The target was glycerophosphodiester phosphodiesterase, an enzyme that hydrolyzes glycerophosphodiesters, and the binder was a 94-residue helical miniprotein.

Target sequence: MKLKGTKLIFAHRGASAYAPENTLPAFRLAAEMHAFGVELDVHLTRDGKIVVAHDDRIDRMSDGHGLIREQTLDELRQYSFNCGRSEFGRVEIPTLEDVYRLLEPTGLYVNVEIKASGTDFVHMIHDCTRECGMTERVIYSSFNHWNLTDMLAYDKDAFVAPLYGSELVKPADYAKSFGALAIHPHYGQILAHPDIVARANELGVRVHPWTVDDPEAIKRLCELDVGAIITNKPDVALEIAQG

Starting binder: GPASLSEIEEHHENFEAYFELLLEKARELMEKYFPDGDMSDEEARERLMEEFFEFMREHAGEYKISEDSIRYVNAIEFFRAYIQDKFEQDARRR

Predicted structure:
């Protein structure tokens, strides 16, 4: 996969400023707003299904309790993942396959954040991506960079990107050293040290800051010509990037 | 560009309020047309959609959203799919 262009807008957990995060309504709205892509988080259920959710527990987003890994998909689908927003009615937890089936016809890219570790999980995620015809439009990110090297060992052509919040001195050089094609820094790092963008460009490494909702920060990052901006407010970010 | 940052924030706030209104109206209409939760009646589905989109037209101007704006067009496409998905979720559960 070759990702081209700058100031691409990725909807963080979907259009999450409007709809419950990591749900099909949030992803559909991002597509209807013409975001370039969405970002999402994945976990594994007890019965081996890949579900889309940020937390390893369901308590915050649903009317249920407990760990995702201790429940089957059928059990998880007894709960509503509307985050207490009754105007959405009942909202099911999606599988990664559900999201891919929704987004494949739209042309959107998907940034999949790998939370749990384990070579089997990394392989299952990529197999799902292949089976849904999405391999040319998926970026894999993780705070556990061993997930990324495991992914590259499984498919040397995968697009991987280390997430980080730490004050790294040479983040683009680090990413380049193991074959990552982008860095996903906390945006404050880039605003504090904008020369990171110039160095990343020299190395052919893209810069995709997260999570940027403040319009002034979005504008400043656009002026730095970053590769992408990961945001809860894709409509705001799109207007700024296009202006 | 043509819009300032404060104008962009106003666009977001207006659309957010309109979107919330529409979500609640869709829920209201589902209760009106399908009080028992069985959404299988195709004619009732069509009447619901017609009433919903009329409501969209009637109230867009209150949020400074014109019917030819990108935000309005995006909302139409979203709600058509969103409501249809609610009908199909009911069919799967039955």
């Amino acid at each position: 996969m070759k990702l081209k262009g700058t100031k691409l807008i990725f909807a963080h957990r979907g259009a999450s400023a409007y709809a419950p995060e990591n749900t099909l309504p949030a992803f559909r709205l991002a597509a209807e707003m013409h975001a370039f892509g969405v970002e999402l988080d994945v976990h594994l259920t007890r019965d081996g299904k890949i579900v889309v959710a940020h937390d390893d527990r369901i308590d915050r987003m649903s009317d249920g309790h407990g760990l995702i890994r201790e429940q089957t998909l059928d059990e998880l689908r007894q709960y509503s993942f509307n985050c207490g927003r009754s105007e959405f009615g009942r909202v099911e937890i999606p599988t990664l396959e559900d999201v891919y089936r929704l987004l494949e016809p739209t042309g959107l890219y998907v940034n999949v954040e790998i939370k749990a570790s384990g070579t089997d999980f990394v392989h299952m995620i990529h197999d799902c991506t292949r089976e849904c015809g999405m391999t040319e439009r998926v970026i894999y990110s993780s705070f556990n960079h061993w997930n990324l090297t495991d992914m590259l060992a499984y498919d040397k052509d995968a697009f991987v990107a280390p997430l980080y919040g730490s004050e790294l001195v040479k983040p683009a050089d680090y990413a380049k050293s193991f074959g990552a094609l982008a860095i996903h820094p906390h945006y404050g790092q880039i605003l504090a040290h904008p020369d990171i963008v110039a160095r990343a460009n020299e190395l052919g490494v893209r810069v995709h800051p997260w999570t940027v909702d403040d319009p002034e920060a979005i504008k400043r990052l656009c002026e730095l010509d970053v590769g992408a901006i990961i945001t809860n407010k894709p409509d705001v970010a799109l207007e700024i990037a296009q202006g | 560009g043509p819009a300032s940052l404060s104008e962009i924030e106003e666009h977001h706030e207006n659309f957010e309020a309109y979107f919330e209104l529409l979500l609640e109206k869709a829920r209201e209409l589902m209760e009106k047309y399908f009080p028992d939760g069985d959404m299988s009646d195709e004619e009732a589905r069509e009447r619901l959609m017609e009433e919903f989109f009329e409501f969209m037209r009637e109230h867009a101007g209150e949020y400074k959203i014109s019917e030819d704006s990108i935000r309005y067009v995006n909302a139409i496409e979203f709600f058509r799919a969103y409501i249809q998905d609610k009908f199909e979720q009911d069919a799967r559960r039955r």

The site on the target centered on Tyr18 and a helix bearing Pro25, Leu29, Glu32 and Met33. On one side lay Pro215, Val236, Ile240 and the acidic Asp235 and Glu239; on the other ran the stretch from Arg85 to Arg90. The binder covered this surface with its first and third helices. Every structure and outcome described here was computed, and none was measured.

## Variant 1: R27F

With R27F, the binder's predicted engagement with the target was severely impaired. Arg27, on the first helix, had only grazed the target's Ser86 and Glu87, yet the variant could not be placed reliably on the target. An aromatic ring may suit this polar rim poorly, but such slight contacts did not explain so large a loss.

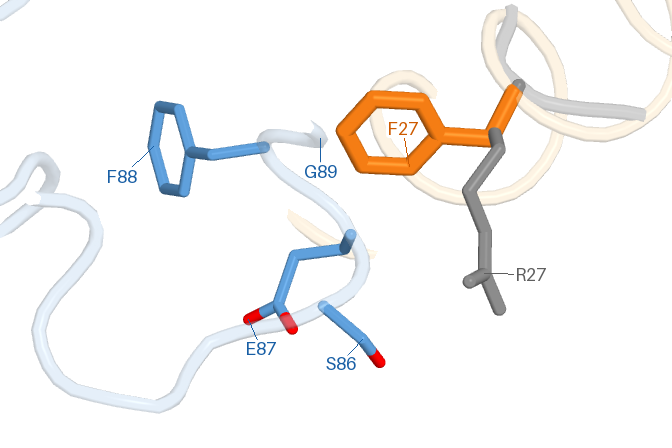
R27F overlaid on the earlier pose near target Ser86, Glu87 and Phe88, with the old side chain gray, the new one orange and target residues blue. Each close-up shows one of several predicted models, with close polar atoms joined by dashes; only those that persist from model to model count as bonds in the text.

## Variant 2: A81K

Carrying A81K, the binder was predicted to grip the target far worse. Ala81, on the third helix, had rested against the target's Arg28, and with lysine no dependable binding mode emerged. A long, positive side chain probably both crowded and repelled that arginine.

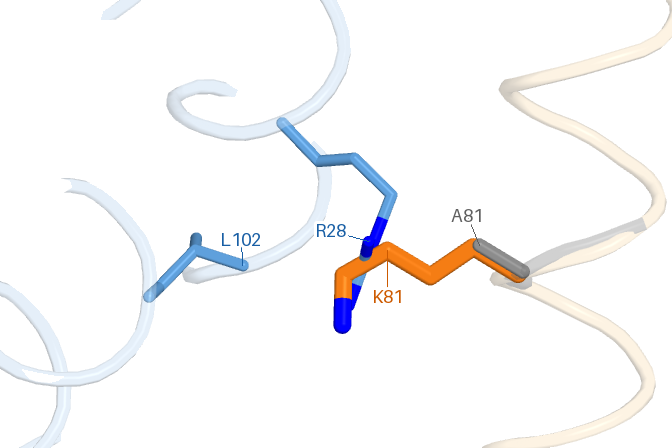
A81K overlaid on the earlier pose, with target Arg28 and Leu102.

## Variant 3: L5Y

After L5Y, the complex was expected to form much less readily. Leu5, early in the first helix, had nestled among the target's Pro215, Glu216, Lys219 and Ile240. The variant's position was uncertain, perhaps because a broad, rigid ring could not fit where the branched leucine had.

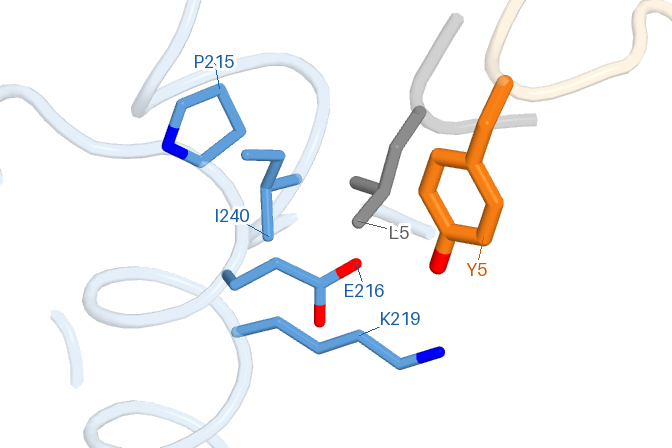
L5Y overlaid on the earlier pose, with target Pro215, Glu216, Lys219 and Ile240.

## Variant 4: H12S

The H12S swap sharply decreased predicted affinity relative to the current lead, still the starting design. His12 had hydrogen-bonded to the target's Tyr18 while lying against that residue, Lys233 and Val236. No convincing complex was modelled with serine, which can form hydrogen bonds but presumably lacked the reach and surface of the histidine ring.

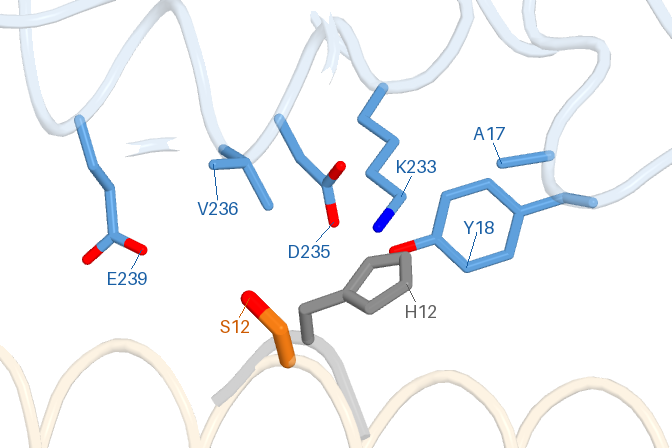
H12S overlaid on the earlier pose, with target Tyr18, Lys233 and Val236.

## Variant 5: E16I and M30R

The variant with E16I and M30R was predicted to bind better, and it became the current lead. Ile16 lay against the target's Tyr18, as Glu16 had, while position 30 made no lasting contact with either side chain. The binder's Tyr82 also gained a contact with target Pro25. A nonpolar neighbor plausibly suited the Tyr18 ring better than a carboxylate, although neither swap was tested alone.

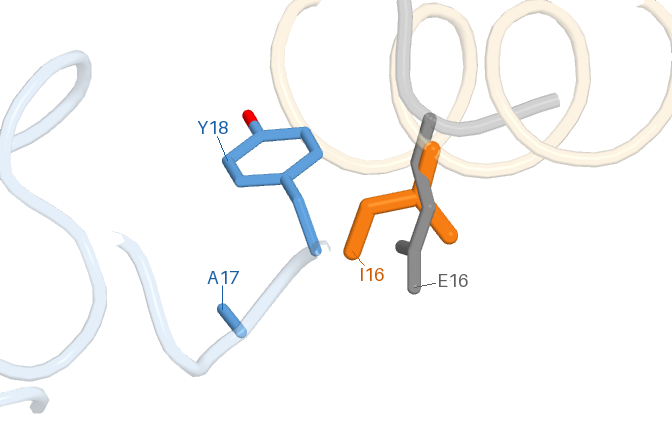
E16I beside target Ala17 and Tyr18.

## Variant 6: Y82L

Taking on Y82L greatly weakened the modelled engagement. Tyr82, on the third helix, had touched the target's Pro25 and Phe88 and hydrogen-bonded to the Phe88 backbone. Leucine, shorter and without a hydroxyl, kept none of this. A hydrogen bond regained between binder Asn74 and the backbone of target Glu32 apparently could not compensate.

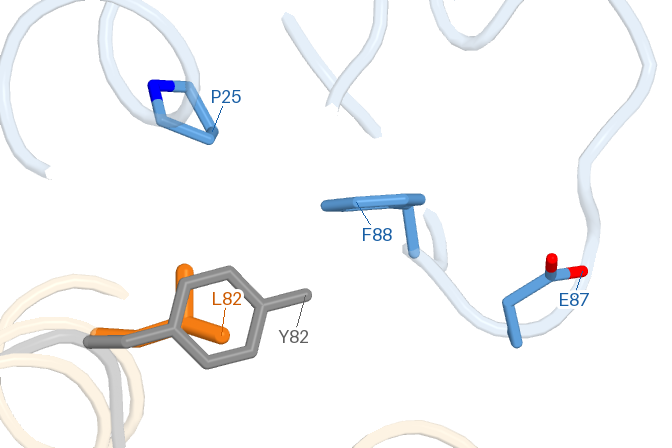
Y82L near target Pro25, Glu87 and Phe88.

## Variant 7: I8P and F78Y

With I8P and F78Y, the predicted grip was far poorer, and the binder's placement became unreliable. Ile8 had contacted the target's Val236 and Glu239, while Phe78 had lain across Pro25, Arg28, Leu29 and Glu32. Proline could have distorted the first helix, or the added hydroxyl could have disturbed a close fit; the pairing left the cause open.

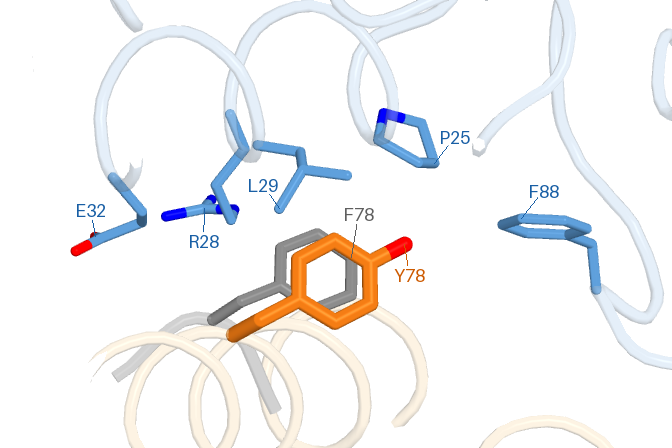
F78Y overlaid on the earlier pose, with target Pro25, Arg28, Leu29 and Glu32.

## Variant 8: N74F and E77S

Given N74F and E77S, the complex was predicted to form far less readily. Both original residues, on the third helix, had leaned on the target's Glu32, and the variant found no well-defined position. Phenylalanine may have been too bulky at 74, though shortening residue 77 could also have mattered.

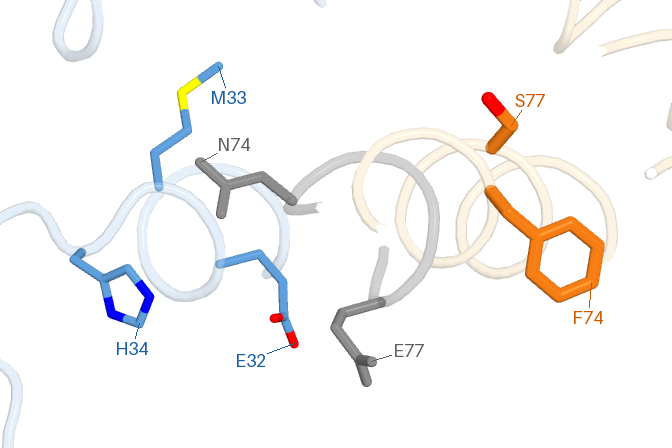
N74F and E77S overlaid on the earlier pose, with target Glu32, Met33 and His34.

## Variant 9: E77F

With E77F, computed affinity fell far below that of the current lead. Glu77 had touched the target's Glu32, but replacing it left the docking uncertain. Removing an acid from beside another acid might seem helpful, and the contacts did not explain the loss. Glutamate may have mattered for the binder's own helix.

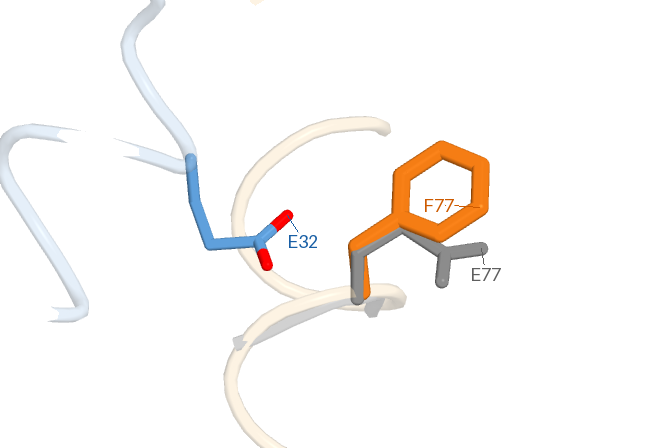
E77F near target Glu32.

## Variant 10: N74A

The N74A variant was expected to bind better, and the swap was carried forward. Asn74 had contacted only the target's Glu32, whereas Ala74 touched Met33 as well. The binder's Phe15 and Ile70 picked up target Met33 and Asp235, respectively, although Tyr82 lost Pro25. Small and helix-friendly, alanine probably let the surfaces settle closer together.

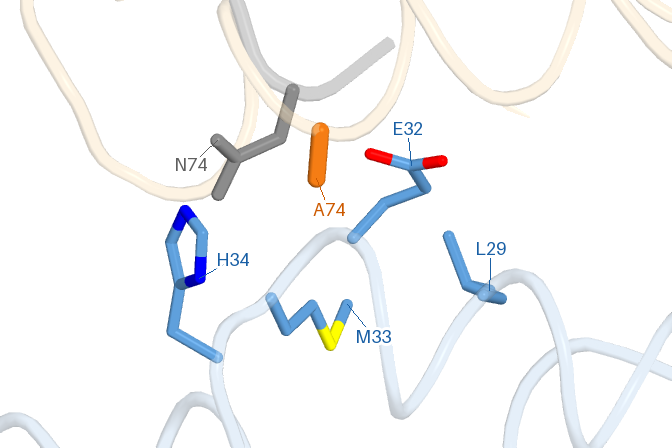
N74A among target Leu29, Glu32, Met33 and His34.

## Variant 11: I16M

Under I16M, predicted engagement was essentially preserved, and the current lead kept isoleucine. Methionine covered the target's Tyr18 just as isoleucine had, while binder Ile70 slipped away from target Asp235. Position 16 seemed to accept nonpolar side chains of differing shape.

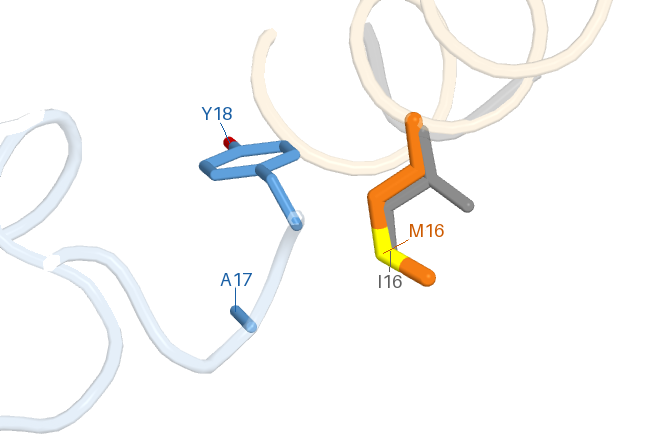
I16M beside target Ala17 and Tyr18.

## Variant 12: F15R

With F15R, the binder was modelled as gripping much more weakly. Phe15, midway along the first helix, had bridged the target's Tyr18 and Met33. Arginine yielded no trustworthy arrangement, probably because it brought a charge into a hydrophobic part of the interface.

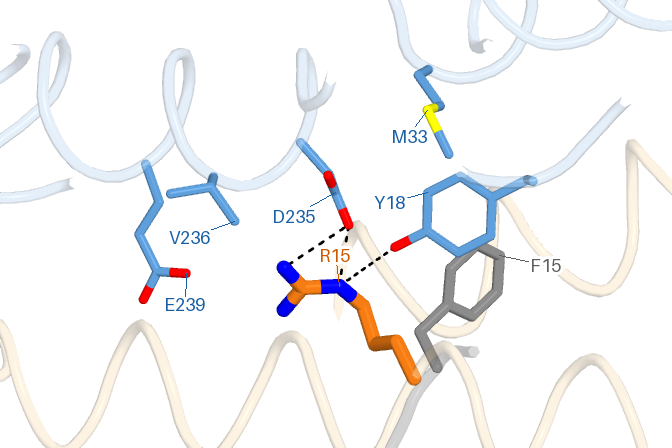
F15R near target Tyr18, Met33 and Asp235.

## Variant 13: I70L and F78I

After I70L and F78I, the complex was expected to form much less easily. Residue 70 traded the target's Asp235 and Leu238 for Met33. Ile78 still reached the target's Arg28 and Leu29 but lost the Pro25 contact that phenylalanine had made. Reduced coverage at 78 was a plausible cause, though the swaps were not separated.

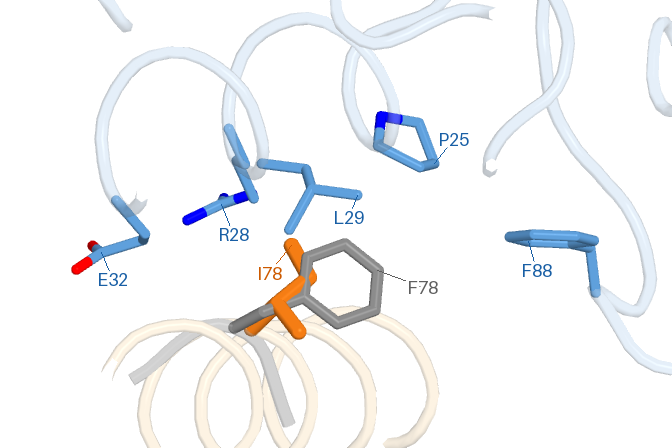
F78I near target Pro25, Arg28 and Leu29.

## Variant 14: L5I and A74L

Together, L5I and A74L decreased predicted affinity. Ile5 retained the target's Pro215 but lost Glu216, Lys219 and Ile240, while Leu74 kept alanine's partners, Glu32 and Met33. Elsewhere, binder Phe15 lost target Met33, and Ile70 and Arg71 stopped resting on Asp235. New contacts from His12 to target Asp235 and Arg27 to target Ser86 apparently fell short. Either swap might have shifted the binder's seating.

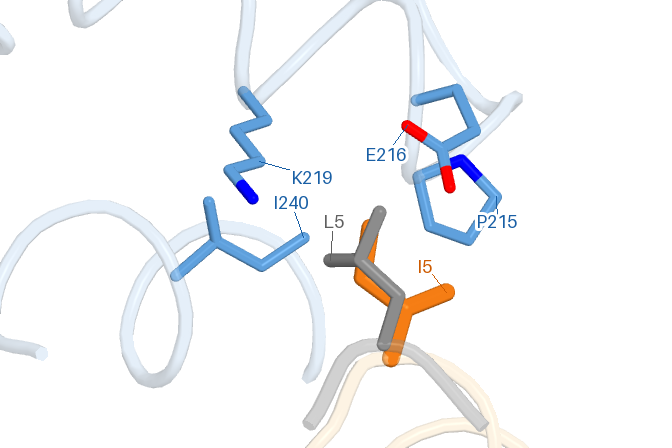
L5I near target Pro215, Glu216, Lys219 and Ile240.

## Variant 15: F15Y and I70H

The variant with F15Y and I70H was predicted to bind about equally well, and neither swap was retained. Tyr15 preserved the contacts with the target's Tyr18 and Met33, whereas His70 gave up those with Asp235 and Leu238. Unless the effects cancelled, either aromatic ring served at 15, and position 70 contributed little.

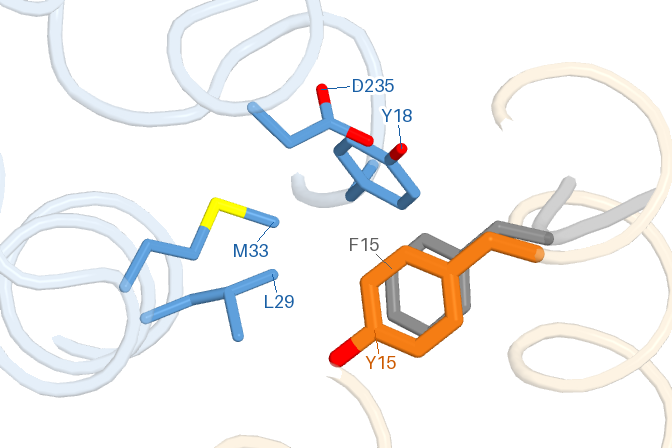
F15Y among target Tyr18, Leu29, Met33 and Asp235.

## Variant 16: F15V

With F15V, engagement was predicted to be badly impaired. Valine still touched the target's Tyr18 but no longer reached Met33. Although binder Ile70 gained target His34, the first helix lost contacts from Ile8 to Ile240, His11 to Glu239 and Phe19 to Tyr18. Hydrophobicity alone seemed insufficient at 15, where a large ring probably helped seat the whole helix.

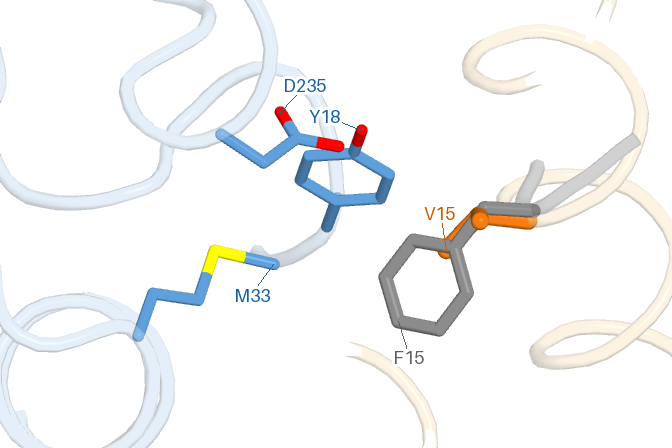
F15V near target Tyr18, Met33 and Asp235.

## Variant 17: E20N

With E20N, the predicted grip improved, making this the current lead. Glu20 had formed a salt bridge with the target's Arg85 in the starting design, but by this stage showed only an unfavorable approach to Glu87. Neutral asparagine removed that like-charge pairing and hydrogen-bonded to Arg85. This apparently outweighed the lost contacts of binder Ile8 with target Ile240 and binder Ile70 with target Asp235.

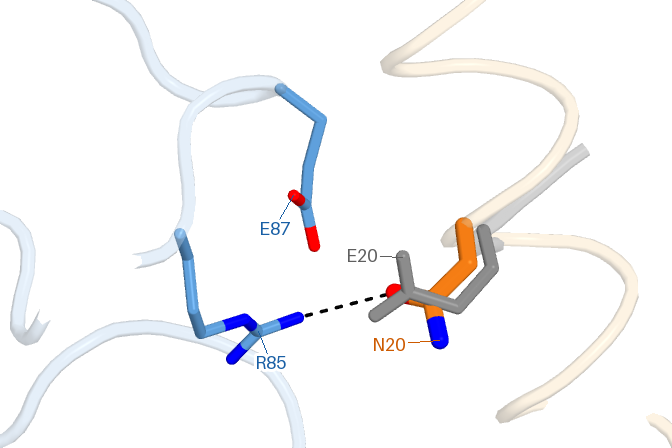
E20N beside target Arg85 and Glu87.

## Variant 18: H11R and E24K

With H11R and E24K, the complex was expected to form about as readily, and the current lead stood. Arg11 turned histidine's hydrogen bond with the target's Glu239 into a salt bridge. Lys24 made no persistent contact, ending Glu24's like-charge encounter with target Glu87, and binder Ile70 regained target Asp235. These attractive changes brought no clear net gain, perhaps because water screens charges at the rim.

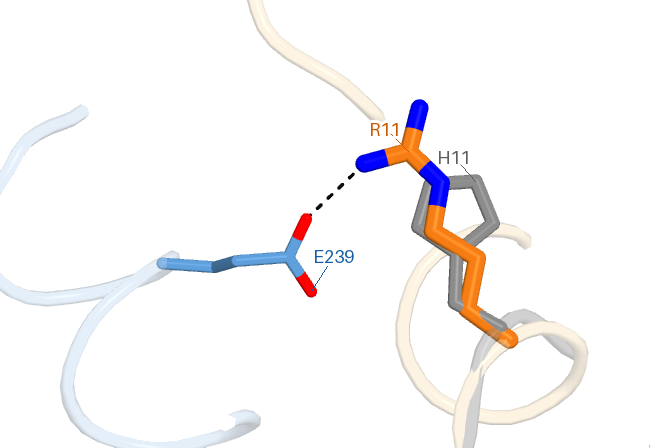
H11R beside target Glu239.

## The resulting design

The best design carried E16I, M30R, N74A and E20N. It was predicted to bind far better than the starting design, and its interface was modelled with confidence.

Final binder: GPASLSEIEEHHENFIAYFNLLLEKARELREKYFPDGDMSDEEARERLMEEFFEFMREHAGEYKISEDSIRYVAAIEFFRAYIQDKFEQDARRR

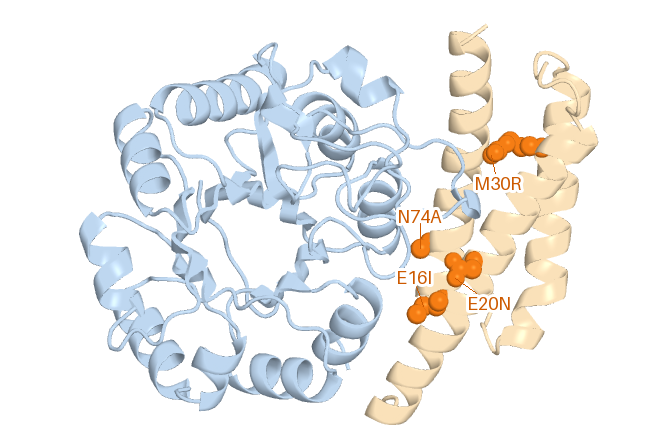
The final complex, with the target pale blue, the binder pale orange and side chains that differ from the start shown as orange spheres.

## What the target wants

The predictions favored a close-fitting core around the target's Tyr18 and Met33. On the binder's first helix, that meant histidine at 12, an aromatic ring at 15, and isoleucine or methionine at 16, supported by the untested Phe19. Leucine at 5 suited the patch around target Pro215 and Ile240.

On the third helix, they favored alanine at 74 against target Glu32 and Met33, alanine at 81 against Arg28, and tyrosine at 82 to reach the Phe88 backbone. Glu77 was best left alone, as were Ile8 and Phe78, although those two were changed only in paired swaps.

Among the polar contacts, a neutral hydrogen-bonding residue at 20 suited target Arg85 and Glu87. Binder Arg71 and Lys86, never varied, held target Asp235 and Glu239 and the backbone of Phe88 and Arg90, respectively. The predictions argued against shrinking residues 12, 15 or 82, placing positive charge at 15 or 81, and introducing aromatic bulk at 5, 27, 77 and possibly 74.